Researcher: The target is a bacterial DUF1214 domain-containing protein: MPEDAIYPLNMGDDQGTPLDGANKYVLHFDKGEAPPVNAFWSITLYDPEGFQVGNTLNRFAVSSWMPFKTNADGSLDIYFQNESPGKALEANWLPAPEGAFNLTMRLYGPKSEALTGKWSPPAVKRL

The starting design is a 74-residue minibinder: QKEKRSEELKEKIESMIKRLKSGKPPTKEELEKDMIEFVKLMKEDYEKTDYDPEMTRLADEVVDLFEKLLAKHQ

This is the structural model for those sequences.
């Protein structure tokens, strides 16, 4: 495995279907199961042509250093959907377009378990 | 006071951008330390809303610089 400082990963839903803003999706990390990085991770949303999509939050990615609201059990939920999940969850929201989109996770300073494949990103769950 | 903290953090990020744009290429190890420092600086800013468009732009610029610099070592 090369010592890549950035490790991009495509993300899909839990059913193997294309992501589409007509649906709502959640990415869940159990406590302690955040992506294995020395620096940070990010998830960027793209349209099918590979361009970032404008939205009212001017938010094109979510990153591990952002002030997400964690669940009481220490787990983390991040929402990919066109409509707001509500004001209380806005910090955990990456707005999706109404149509098809793609998600790319990038690991900055990936640890060995990512590079060796012992860890892989969870699928987003269609709600 | 919140505005003062925001300006101080902005200045630190801008200083990092200027250093990363210098003609002296960092090593992979130095870049990883810079990425860790970047995360520390961004977390110091976590009390602000993530709707601050200038901080978002600066963060995006830093990440773009990291990607370009790391590509030169790959």

Modeller: All structures and effects on binding here are computed by a model, not measured.

Researcher: What happens with V39L? Binder Val39, in helix 2, rests against the target's Phe40 and Trp65.

Modeller: Predicted affinity falls sharply, and the variant cannot be placed on the target with any certainty. Leucine is also hydrophobic but reaches further than valine, so the likely trouble is a lack of room beside those aromatic rings. The starting design remains the running best.

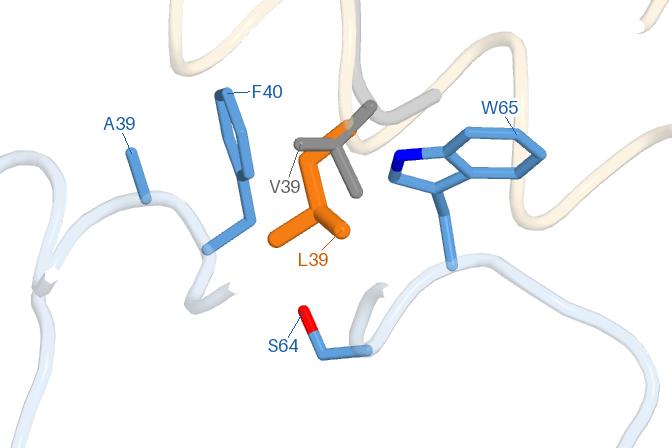
V39L near target Ala39, Phe40, Ser64 and Trp65, with the old side chain gray, the new one orange and target residues blue. The close-ups each come from a single predicted structure, whose polar contacts are dashed; the text counts only contacts that most of the models share.

Researcher: And E32S? Binder Glu32, earlier in the same helix, hydrogen-bonds to target Asn38.

Modeller: This variant is expected to be a weaker binder. Serine makes no lasting contact with the target. Its hydroxyl can form hydrogen bonds, but the side chain is probably too short to span the gap. Glu32 stays.

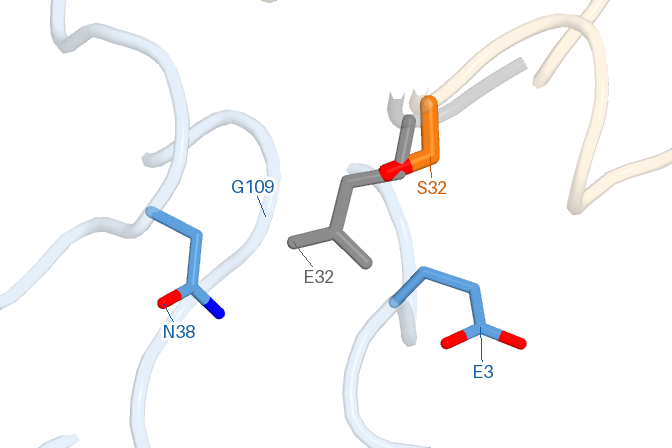
E32S, with target Glu3, Asn38 and Gly109.

Researcher: D50E changes binder Asp50, a loop residue with no consistent target contact. What does that do?

Modeller: Predicted binding is essentially unchanged. Glutamate finds no steady partner either, and keeping the charge while adding a methylene group presumably alters little here. The mutation is not carried forward.

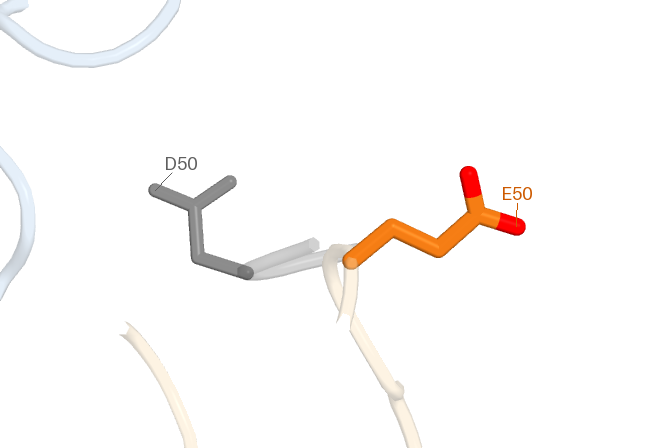
D50E, with the old binder overlaid on the new pose and no target residue near enough to draw.

Researcher: How about V39A, again replacing the binder valine that lies against target Phe40 and Trp65?

Modeller: Predicted binding is improved, and this variant becomes the running best. The binder's new Ala39 sits against the target's own Ala39 and Phe40. Nearby, binder Ile36 gains contact with target Asn38, and binder Met35 trades target Ala39 and Phe40 for Ala5. Together with the leucine result, this suggests a tight spot where a small side chain lets helix 2 settle more comfortably.

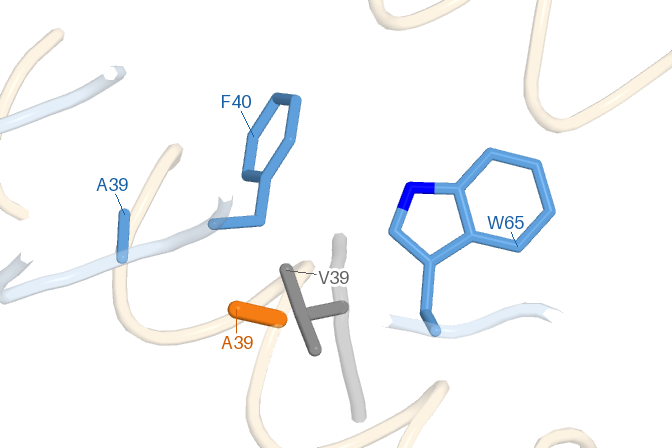
V39A, with target Ala39, Phe40 and Trp65.

Researcher: With V39A in place, what does F38H do? Binder Phe38, in helix 2, lies against target Phe40 and Trp65.

Modeller: It is expected to reduce affinity. Histidine only grazes those residues. Its ring is smaller and more polar, so it probably fills this aromatic patch less well and costs more to take out of water. Phe38 is kept.

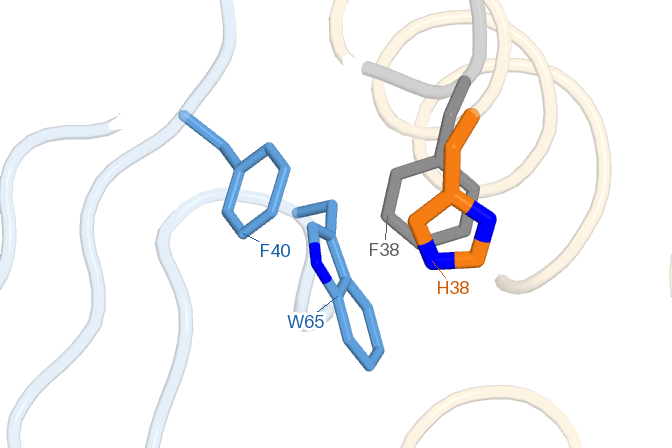
F38H, with target Phe40 and Trp65.

Researcher: In helix 3, binder Val63 touches target Phe40 and Tyr108. How does V63L fare?

Modeller: The variant is predicted to bind more weakly. Leucine keeps Phe40 but loses Tyr108. Elsewhere, binder Glu32 and Met35 pick up target Gly109 and Ile6 respectively, while binder Glu67 leaves Ile6 and forms a salt bridge with target Arg106. Those gains apparently do not make up for the fit of the compact valine, which stays.

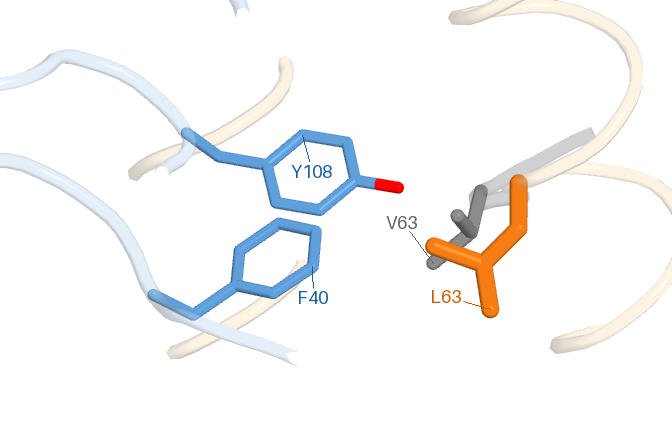
V63L, with target Phe40 and Tyr108.

Researcher: Further along helix 3, binder Leu70 meets target Ala5 and Ile6. What about L70F?

Modeller: Predicted affinity stays about level. Phenylalanine holds both contacts and adds target Asp4. Binder Glu32 again reaches target Gly109, and binder Met35 replaces Glu67 against target Ile6. The site seems to accept either hydrophobic side chain without rewarding the extra bulk, so the running best keeps leucine.

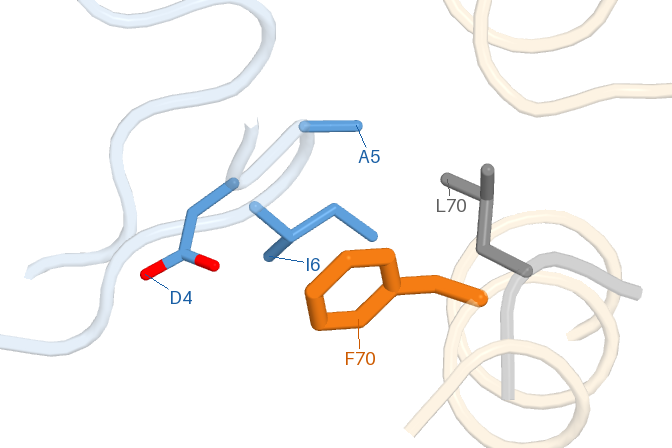
L70F, with target Asp4, Ala5 and Ile6.

Researcher: What follows from Y46L? Binder Tyr46, at the end of helix 2, leans on target Trp65 and Pro67.

Modeller: Predicted binding is greatly reduced. Leucine retains Trp65 but loses Pro67, and the binder shifts. Its Ile36 comes away from target Asn38 and Ala39, and its Glu67 leaves target Ile6 to binder Met35 while gaining target Thr44 and Arg106. The long, flat tyrosine probably helps set the binder's position, and it is retained.

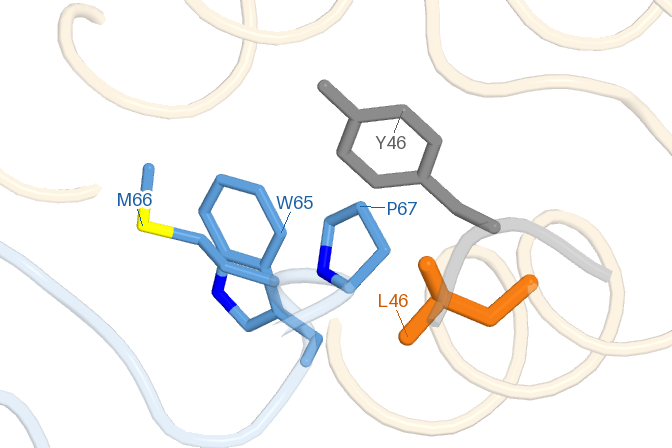
Y46L, with target Trp65, Met66 and Pro67.

Researcher: Back at binder Phe38, against target Phe40 and Trp65, what does F38W give?

Modeller: Predicted affinity falls. Tryptophan touches Phe40 but no longer Trp65. Binder Met35 moves from target Ala5 to Phe40, and binder Tyr51 gains a hydrogen bond to the backbone of target Leu57. Since both a smaller and a larger ring do worse, phenylalanine's size and nonpolar character seem to suit this space. It stays.

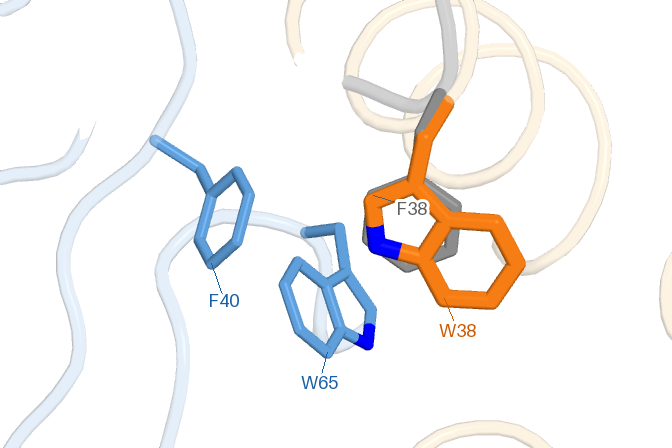
F38W, with target Phe40 and Trp65.

Researcher: Binder Glu67, in helix 3, touches target Ile6 and hydrogen-bonds to Tyr108. What is the effect of E67W?

Modeller: The expected result is a weaker binder. Tryptophan lies against target Ile6 and Arg106, but the hydrogen bond to Tyr108 is gone. Added surface is probably a poor exchange for a carboxylate that accepts that bond near a positively charged arginine. Glu67 remains.

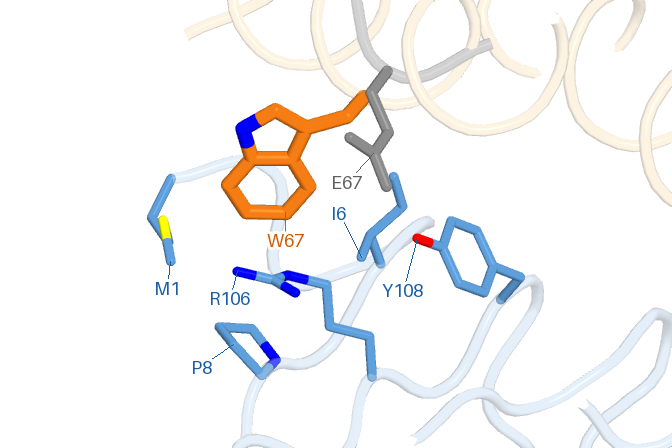
E67W, with target Met1, Ile6, Pro8, Arg106 and Tyr108.

Researcher: And Y51Q? Binder Tyr51 is in the loop and only brushes target Leu57, Arg59 and Pro67.

Modeller: Predicted binding is reduced. Glutamine has no persistent target contact, although binder Lys43 gains target Trp65 and binder Tyr46 gains target Met66. The contacts do not clearly explain the loss; the ring may help to shape the loop. The mutation is dropped.

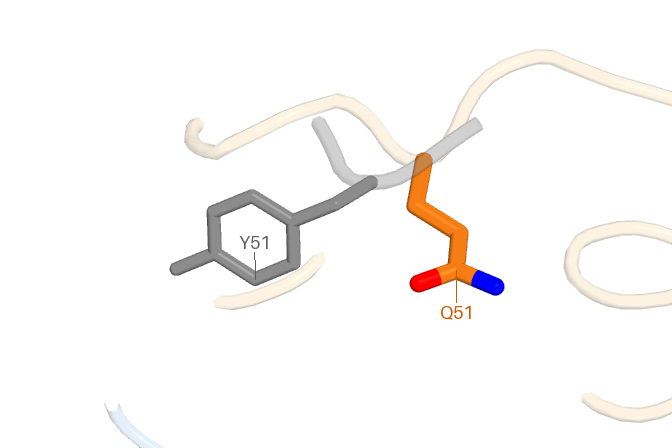
Y51Q, with the old binder superimposed on the new pose and no target residue within drawing range.

Researcher: What about M42W? Binder Met42, in helix 2, sits against target Trp65.

Modeller: This variant is predicted to bind far more weakly. The tryptophan touches target Phe40 as well as Trp65, but the binder now docks differently. A rigid double ring probably cannot fit where the flexible methionine does, so Met42 is kept.

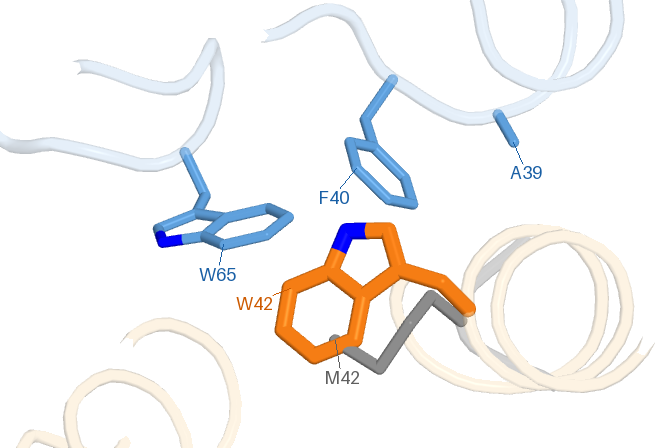
M42W, with the old binder overlaid on the new pose, beside target Ala39, Phe40 and Trp65.

Researcher: Binder Met35, also in helix 2, contacts target Ala5 and Tyr108. How does M35V turn out?

Modeller: Predicted affinity drops steeply. No reliable bound arrangement emerges, so there are no new contacts to interpret. Valine is probably too short to reach those residues, and its branching close to the backbone is less favorable in a helix. Met35 stays.

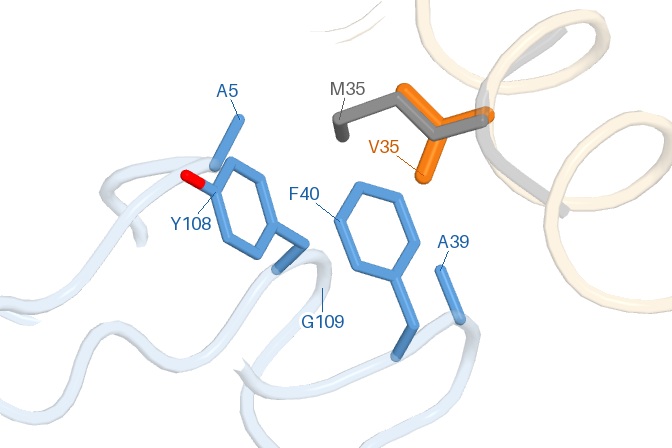
M35V, with the variant overlaid on the earlier design's pose, among target Ala5, Ala39, Phe40, Tyr108 and Gly109.

Researcher: What does E47V do? Binder Glu47, in the loop after helix 2, makes only glancing contact with target Trp65, Met66 and Pro67.

Modeller: It is expected to enhance affinity, and it joins V39A in the running best. Valine settles against target Trp65, and binder Thr56 now meets that ring too. Replacing a charged side chain with a compact nonpolar one likely lets the binder enclose the tryptophan more fully.

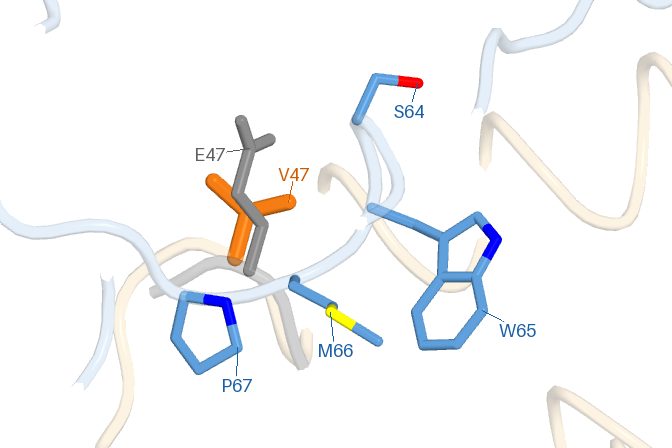
E47V, with target Ser64, Trp65, Met66 and Pro67.

Researcher: On that background, what about T56K, at the binder's helix 3 threonine that touches target Trp65?

Modeller: The variant is expected to be a much weaker binder. Lysine loses Trp65 and merely skims target Asn58. Binder Val47 also loses Trp65, and binder Ala39 parts from target Ala39, although binder Glu32 forms a hydrogen bond to target Asn38. A long, charged side chain appears to disrupt the packing around the tryptophan. Thr56 is retained.

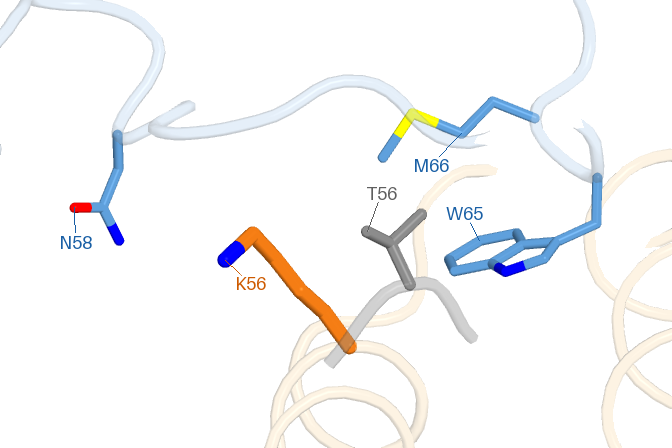
T56K, with target Asn58, Trp65 and Met66.

Researcher: And D34L? Binder Asp34, in helix 2, has no regular partner on the target.

Modeller: Predicted binding is strongly reduced, so Asp34 stays. Leucine does not engage the target either, yet binder Val47 and Thr56 both lose target Trp65, and binder Tyr51 replaces Tyr46 against target Pro67. Contacts at position 34 cannot explain this. The aspartate may help maintain the arrangement of the binder's helices, but that is conjecture.

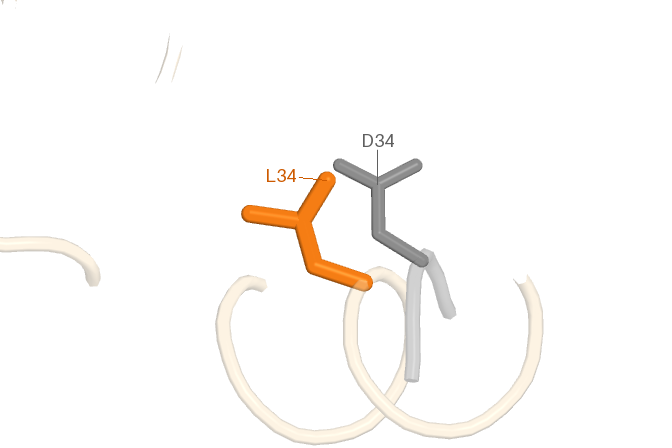
D34L, with no target residue close enough to show.

Researcher: Which design is the best overall?

Modeller: It is V39A+E47V, which is predicted to bind much more tightly than the starting design, with a confidently modelled interface: QKEKRSEELKEKIESMIKRLKSGKPPTKEELEKDMIEFAKLMKEDYVKTDYDPEMTRLADEVVDLFEKLLAKHQ

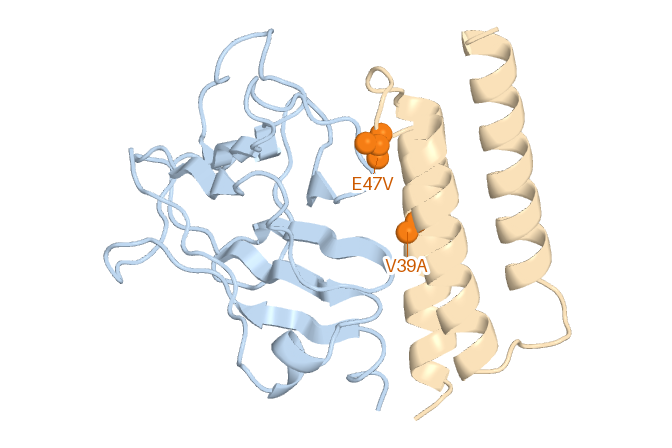
The whole final complex, with the target pale blue, the binder pale orange and the V39A+E47V side chains as orange spheres.

Researcher: What does this target want from a binder?

Modeller: The predictions favor closely fitted, mostly nonpolar packing around target Phe40 and Trp65. Binder Phe38 spans both rings, with a small alanine beside it at 39 and a flexible methionine at 42. Binder Tyr46 links target Trp65 and Pro67, while the binder's compact, uncharged Val47, Thr56 and Ala59 complete the surroundings of Trp65.

At target Tyr108, they favor the binder's long Met35, compact Val63 and hydrogen-bonding Glu67. Binder position 70 covers target Ala5 and Ile6 with either leucine or phenylalanine. At the binder's edges, glutamate does better than serine at 32 and tyrosine better than glutamine at 51. Either acid serves at 50 in the starting design, and Asp50 forms a salt bridge with target Lys69 in the final one.

The predictions argue against extra bulk at binder positions 38, 39, 42, 63 and 67, smaller replacements at 35, 38 and 46, and charge at 47 or 56. They also favor keeping binder Asp34 over leucine, even though neither holds a contact with the target.